The target was the Swiss Army Knife 2H phosphoesterase domain-containing protein from Legionella, possibly a single domain of it: MKTPIITPLKTPKLMEIAAELPLQGTLAMSTNKLVYLDIDNDYIYRLYPLLDLPLIKKPDYFNSGGIGAHISIIYPEEHESLIINQLGNCYYFTVQNFVSAQFEHKTYYALLVKSFPLLQLRQRYGLPDYLNFKGYKISFHITIAKSVQLNC

The starting design was a 63-residue minibinder: MLSFAEEMRQYLAEEVPDAPEKDVLEFFRDLAAQELRANGVPKKDRKSALKAMMKEMRELLAQ

Predicted structure:
């Protein structure tokens, strides 16, 4: 199983603002079967403008019909045919640090988060304490930005 | 009205009823520390406030 290259970023102003934001959300499922925690959009609206990074854009799910700011809890490929009984329930999390995560051809800029209740939720469905995203082993996070892909 | 520790004790009892006490306390400590910052508690008061919240949670778990 692959892992992205995680690089901590020194962003004290971003972390100061993040510390003002809510530490809870509501469990939901997208039409594409992503189980996610629906969280305050201010995680994107207030934090994205603080990034002084080249060639970045907001995540695509702020487009019309997108799910907004969220924490991915169970990816579709992880729960084939599961019935998630906890949809609509409130879950708490804590914010750790801000990182860049470099995948093969794309870089994400994210807050790493922790949540013991959400790990226990995954365990109830027989899932490990790490997430499997397209063959990558990753942890809970809030994506703030991603790299712009140049057409070259 | 319930304190933050009392609310979280009820929540954790419902959501993770069989969790080891160590894991509950570790999660609560991290969450309480961040909740103090989110509520604007001055930096100079956070250590003592967190200590009091942790004492309360341990007492609640001992019941």
């Amino acid at each position: 199983m692959k892992t992205p290259i995680i690089t901590p970023l020194k962003t004290p102003k971003l972390m100061e603002i993040a510390a003002e934001l809510p530490l809870q959300g509501t469990l939901a499922m997208s039409t594409n079967k992503l189980v996610y925690l629906d969280i305050d959009n201010d995680y994107i609206y207030r934090l994205y403008p603080l990034l002084d990074l080249p060639l970045i854009k907001k995540p695509d799910y702020f487009n019309s019909g997108g799910i907004g700011a969220h924490i991915s809890i169970i990816y579709p490929e992880e729960h084939e045919s599961l019935i998630i009984n906890q949809l609509g329930n409130c879950y708490y999390f804590t914010v750790q640090n801000f990182v860049s995560a470099q995948f093969e051809h794309k870089t994400y800029y994210a807050l790493l988060v922790k949540s013991f209740p959400l790990l226990q939720l995954r365990q109830r469905y027989g899932l490990p304490d790490y997430l499997n995203f397209k063959g990558y082993k990753i942890s809970f996070h809030i994506t703030i930005a991603k790299s712009v892909q140049l057409n070259c | 009205m319930l304190s933050f520790a009392e609310e979280m004790r009820q929540y954790l009892a419902e959501e993770v009823p069989d969790a080891p006490e160590k894991d509950v306390l570790e999660f609560f400590r991290d969450l309480a520390a961040q909740e103090l910052r989110a509520n604007g508690v001055p930096k100079k008061d956070r250590k003592s406030a967190l200590k009091a919240m942790m004492k309360e949670m341990r007492e609640l778990l001992a019941q």

The site comprised the target's N89–Q96 strand, flanked by helical F116, P117 and Q120 on one side and by the helix and loop spanning A18–L23 on the other. Binder helix 1 met the strand through M8, Y11 and E15, and the following loop placed binder V16 and A19 against target F116. Helix 2 crossed the site through D23, F27, D30, L31 and Q34. All complexes were modeled, and the binding outcomes were predicted from them rather than measured.

## Candidate 1: Y11S/P17Y

With Y11S/P17Y in place, predicted binding was weaker than for the starting design, the first incumbent. In helix 1, Y11 had hydrogen-bonded to the target's C90 backbone and rested against C90 and Y92, which serine scarcely reached. Loop position 17 made no lasting contact in either form. Binder L12 and E15 gained packing on target P117, but neither substitution's effect could be isolated.

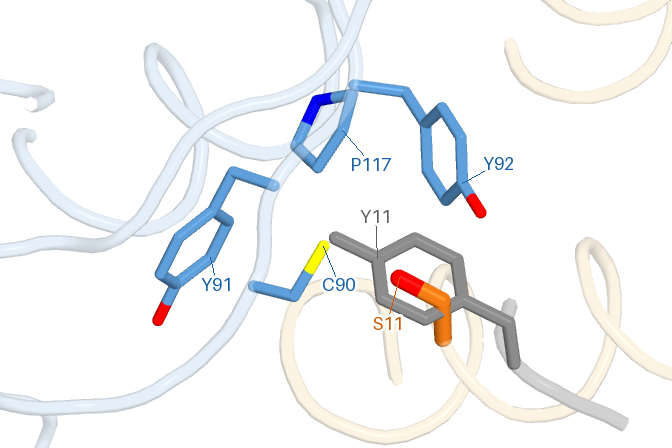
Y11S is shown with the old side chain in gray, the new one in orange, and target C90, Y91, Y92 and P117 in blue. Dashes in these pictures mark polar contacts in a single prediction; the text counts only contacts that most of the models share.

## Candidate 2: V16F

When V16F was present, the binder's hold was predicted to loosen sharply. The loop valine had nestled against target F116 and Q120. Phenylalanine kept Q120 but left F116 for Y91 and P117, and binder E15 lost its hydrogen bond to Y91. The ring was probably too large for the space valine occupied.

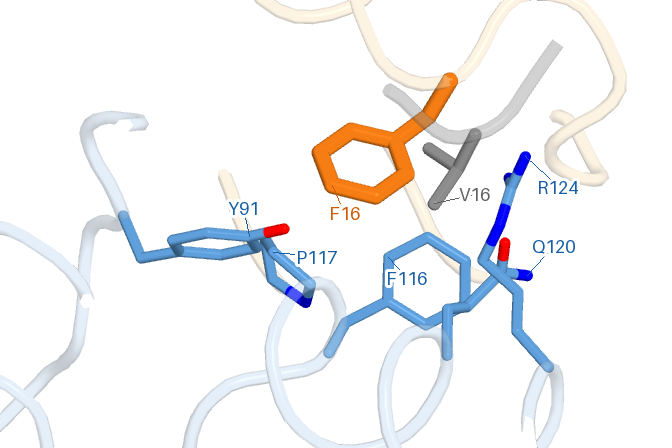
V16F is shown with target Y91, F116, P117 and Q120.

## Candidate 3: V16I/D23W

V16I/D23W greatly lowered predicted affinity. Isoleucine added target P117 to the valine's contacts, while tryptophan in helix 2 lay against F116, as aspartate had. Despite gains that included a salt bridge from binder E26 to target K114, binder A19 lost F116 and E15 lost its bond to Y91. The combined bulk may have displaced the loop.

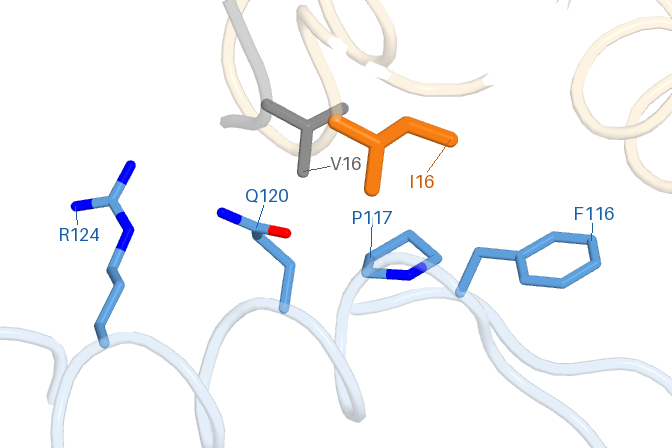
V16I is shown with target F116, P117, Q120 and R124.

## Candidate 4: E15Y

For predicted binding, E15Y was detrimental. The helix 1 glutamate had hydrogen-bonded to target Y91, whereas tyrosine only leaned against N89 and Y91. The added surface apparently did not compensate for the polar interaction.

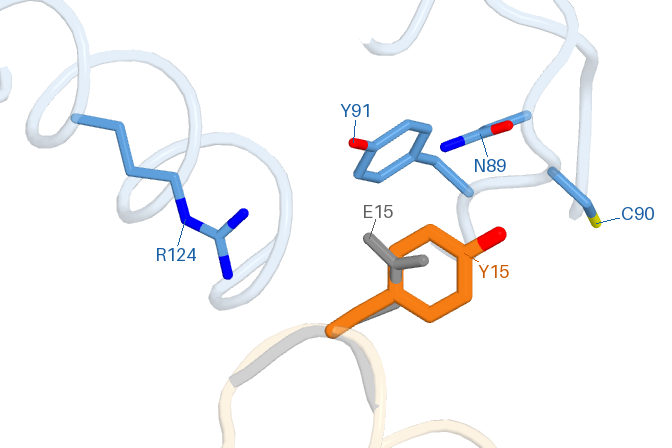
E15Y is shown with target N89, C90, Y91 and R124.

## Candidate 5: E15N/D30L

With E15N/D30L in place, modeled binding was far weaker than for the incumbent. The shorter asparagine lost the bond to target Y91. In helix 2, leucine still touched T94 but could not reproduce the aspartate's hydrogen bonds to T94 and Q96. Binder Q34 also left T94 and V95 for the backbone of target L21, so several losses could have contributed.

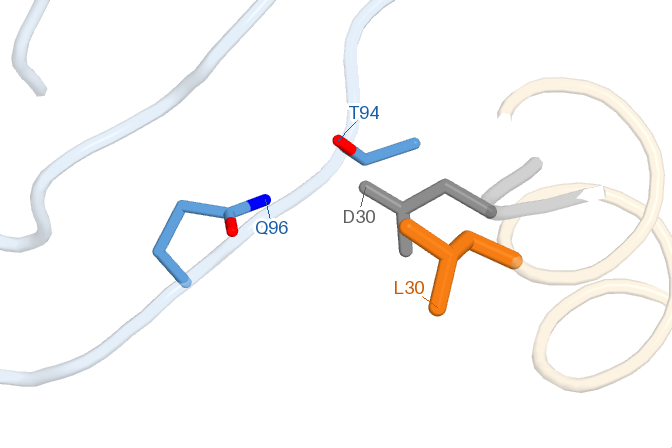
D30L is shown with target T94 and Q96.

## Candidate 6: V24I/E35M

When V24I/E35M was present, the binder's hold was predicted to tighten. Both positions lay in helix 2, but neither valine nor isoleucine at 24 steadily engaged the target. E35 had only grazed target L23, whereas methionine packed against it. A flexible nonpolar chain beside leucine offered a plausible explanation, although an indirect contribution from I24 remained possible. Both substitutions were carried forward in the new incumbent.

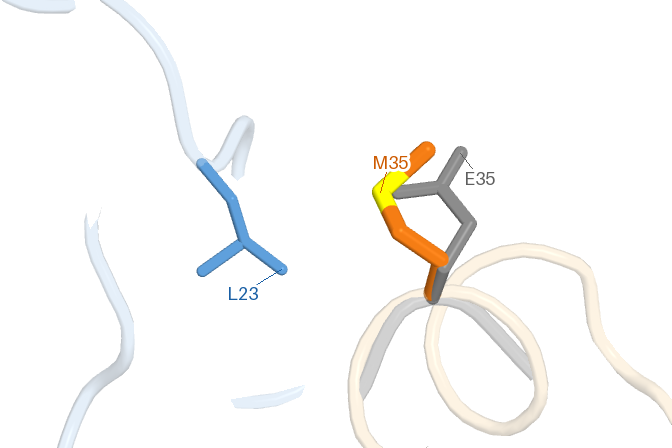
E35M is shown with target L23.

## Candidate 7: Q34T

Q34T sharply lowered computed affinity. From helix 2, glutamine had lain along target T94 and V95 and hydrogen-bonded to the V95 backbone. The short, branched threonine contacted L23 instead, and binder M35 lost its own contact there. The substitution thus appeared to disturb two neighboring interactions.

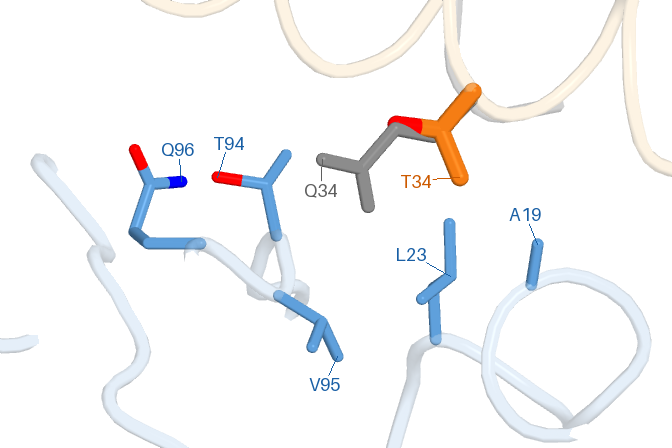
Q34T is shown with target L23, T94 and V95.

## Candidate 8: L31T

For modeled binding, L31T was strongly detrimental. This helix 2 leucine had bridged target L23, Y92 and T94. The smaller, more polar threonine only brushed them, and binder M35 again lost L23. The change probably left a hydrophobic patch underfilled.

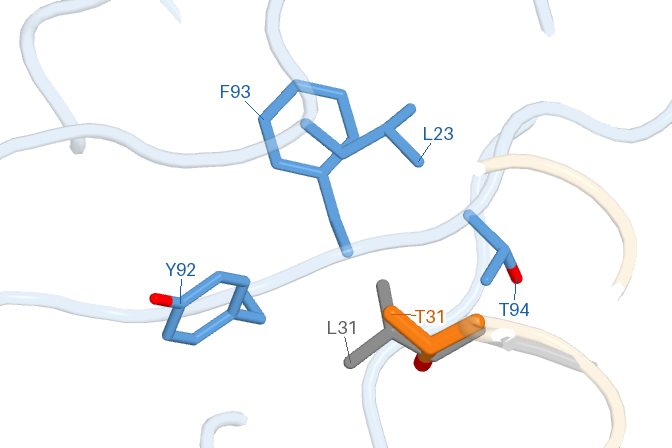
L31T is shown with target L23, Y92, F93 and T94.

## Candidate 9: A19V/D23E

With A19V/D23E in the binder, predicted binding was far weaker than for the incumbent. Both positions kept their contact with target F116, and the loop valine also reached Q120. No contact was lost that would explain the decline.

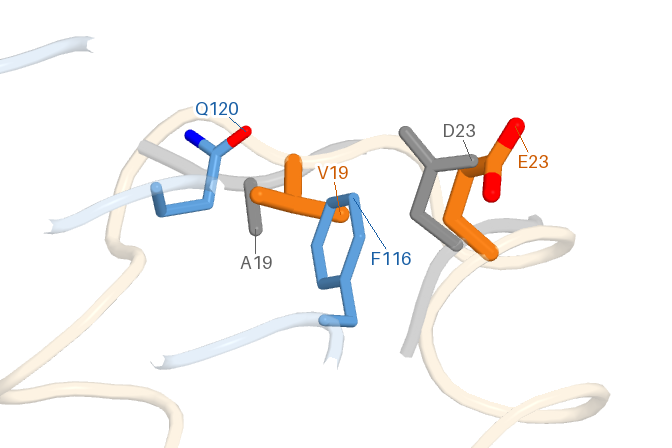
Binder substitutions A19V/D23E are shown with target F116 and Q120.

## Candidate 10: F27W

When F27W was present, the binder's hold was expected to loosen. The helix 2 phenylalanine had sat among target Y92, F116 and P117. Tryptophan retained these and added S115, while binder Y11 exchanged packing on C90 for P117. The larger ring may have fitted only by shifting its neighbors.

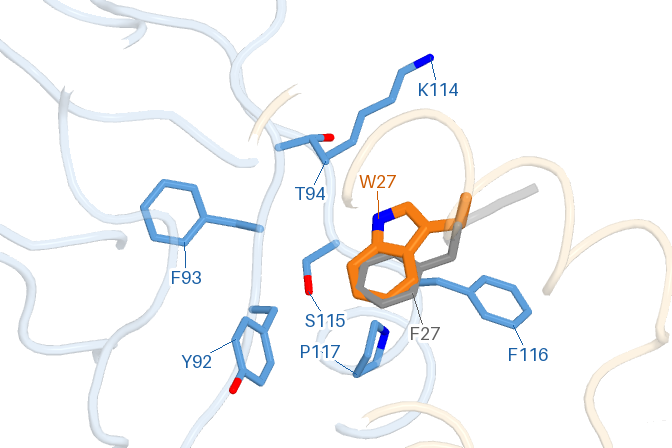
F27W is shown with target Y92, S115, F116 and P117.

## Candidate 11: Y11V/R37N

Y11V/R37N left predicted affinity about unchanged and was not retained. Valine gave up the tyrosine's backbone bond and packing at target C90 and Y92, while asparagine in helix 2 largely withdrew from target A19. Binder E15 lost its bond to Y91, but E15 and V16 both gained packing on P117. That may have compensated, although the contacts did not clearly explain the tolerance.

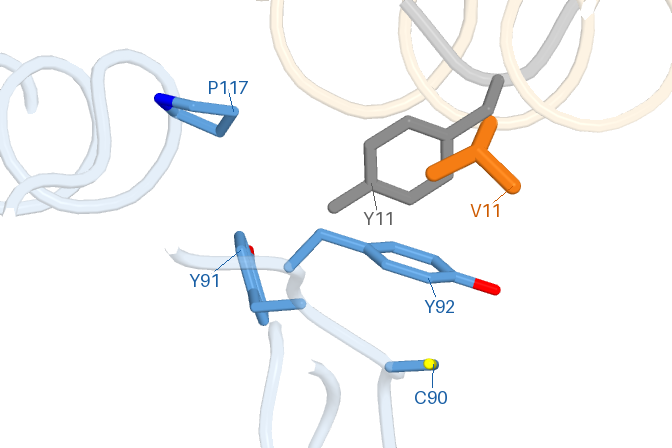
Y11V is shown with target C90, Y91, Y92 and P117.

## Candidate 12: Q34S

For computed binding, Q34S was detrimental. Serine lost the glutamine's bond to the target's V95 backbone and only skimmed L23 and T94. Although binder D30 gained a salt bridge to target K114, polarity without reach seemed insufficient at position 34.

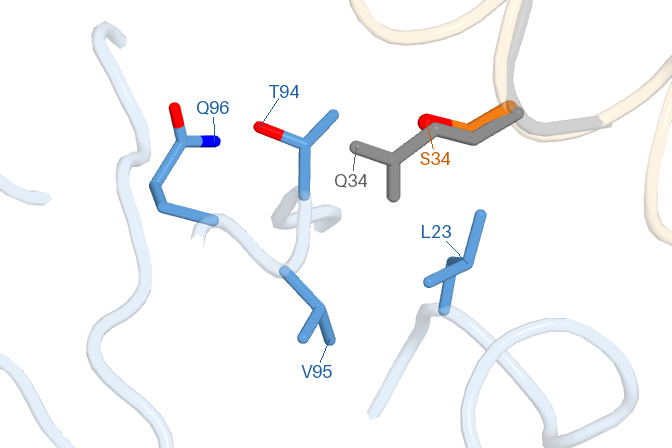
Q34S is shown with target L23, T94, V95 and Q96.

## Candidate 13: Q34M

With Q34M in place, predicted binding was weaker than for the incumbent. Methionine preserved the packing on target T94 and V95 and added L23, but lacked the amide that had bonded to the V95 backbone. This suggested that the hydrogen bond itself mattered, beyond side-chain length.

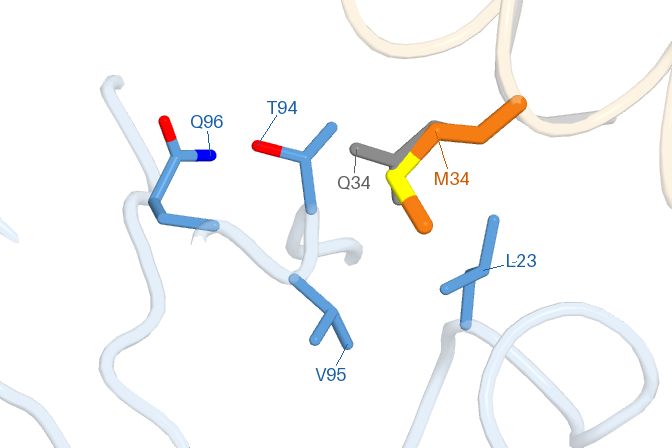
Q34M is shown with target L23, T94, V95 and Q96.

## Candidate 14: Q34H

When Q34H was present, the modeled hold loosened greatly. Histidine abandoned target T94 and V95, bonding to the backbone of target A19 and L21 and settling against A19 and L23. As with threonine, binder M35 lost L23, suggesting competition for that surface on top of the lost strand contact.

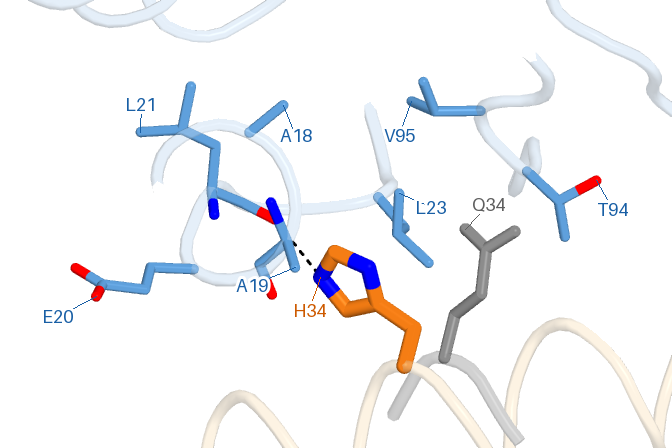
Q34H is shown with target A19, L21, L23, T94 and V95.

## Candidate 15: Y11F

Y11F lowered predicted affinity. Removing the hydroxyl eliminated the bond to the target's C90 backbone, and the ring moved from C90 and Y92 to Y91 and P117. Binder D30 gained bonds to T94 and Q96 without rescuing the design. The hydroxyl probably positioned the ring, although Y11V/R37N had indicated that tyrosine was not indispensable.

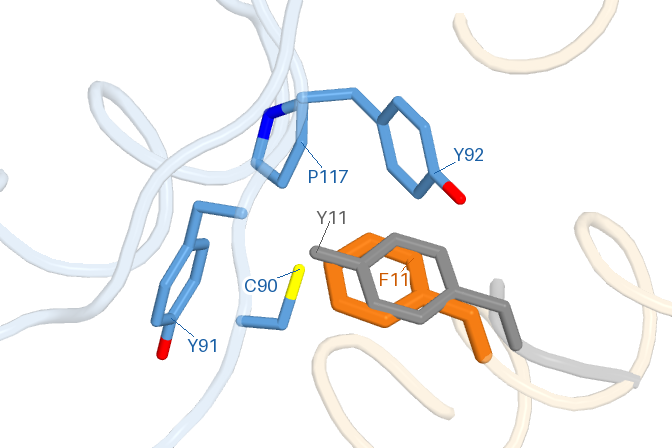
Y11F is shown with target C90, Y91, Y92 and P117.

## Candidate 16: A38R

For predicted binding, A38R was beneficial. The helix 2 alanine had hardly reached target A19. Arginine hydrogen-bonded to the backbone of target A18, A19 and L21 and lay against A19, E20, L21 and L23. Its long chain and guanidinium donors probably suited the carbonyls exposed where the target helix gave way to a loop. A38R joined V24I/E35M in the incumbent.

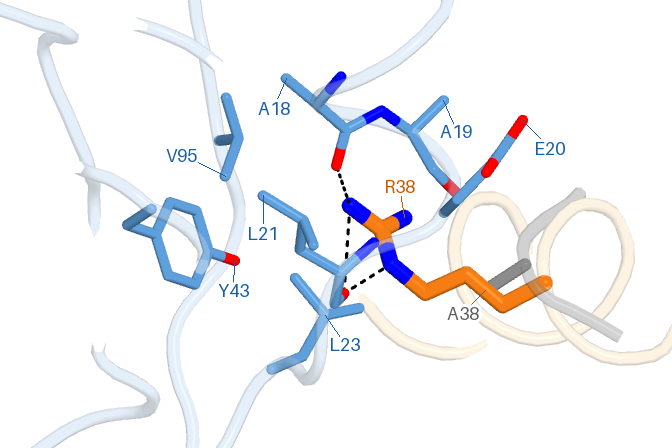
A38R is shown with target A18, A19, E20, L21 and L23.

## Candidate 17: D23E

With D23E in place, modeled binding was about the same as for the incumbent, which was kept. Glutamate preserved both the aspartate's charge and its contact with target F116. This pointed to A19V, alone or in combination, as the liability in A19V/D23E, although that candidate had lacked R38.

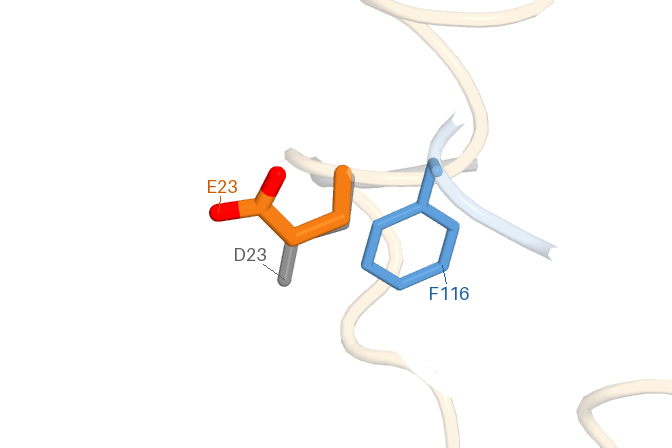
D23E is shown with target F116.

## Candidate 18: E15N/F27W

When E15N/F27W was present, the binder's hold was predicted to loosen. Asparagine lost the glutamate's bond and close packing with target Y91, while tryptophan kept the phenylalanine's partners Y92, F116 and P117. New bonds from binder D30 to T94 and Q96 did not compensate. F27W alone had already been unfavorable, so the share due to E15N remained uncertain.

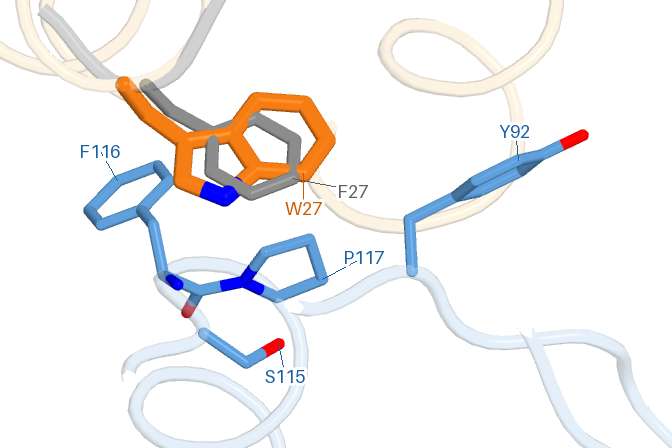
F27W is shown with target Y92, S115, F116 and P117.

The best design carried V24I/E35M/A38R and was predicted to bind far better than the start, with a confidently modeled interface: MLSFAEEMRQYLAEEVPDAPEKDILEFFRDLAAQMLRRNGVPKKDRKSALKAMMKEMRELLAQ

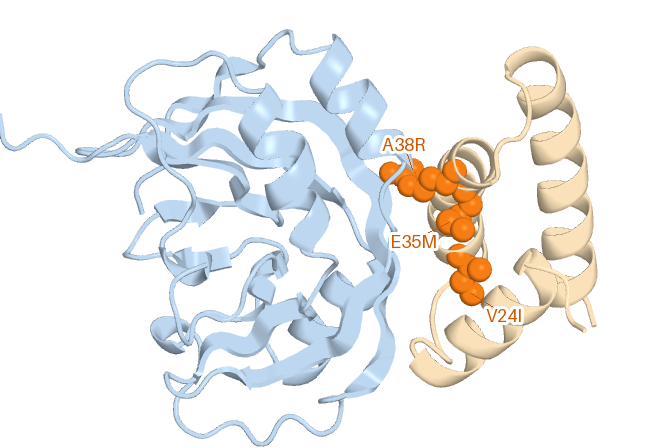
The final complex is shown with the target in pale blue, the binder in pale orange, and the V24I/E35M/A38R side chains as orange spheres.

Overall, the predictions favored a nonpolar center, with binder F27 against target Y92, F116 and P117, and L31 spanning L23, Y92 and T94. M35, introduced together with I24, extended that packing at L23. Around this center they favored side chains able to reach and hydrogen-bond to the target backbone: glutamine at 34, arginine at 38 and, less strictly, tyrosine at 11. Glutamate at 15 was the preferred partner for target Y91.

Near target F116, the predictions favored compact residues at binder positions 16 and 19 and accepted either acidic residue at 23. They disfavored added bulk at 16 or 27, a small polar residue at 31, and every tested replacement of Q34, even those that made new contacts elsewhere.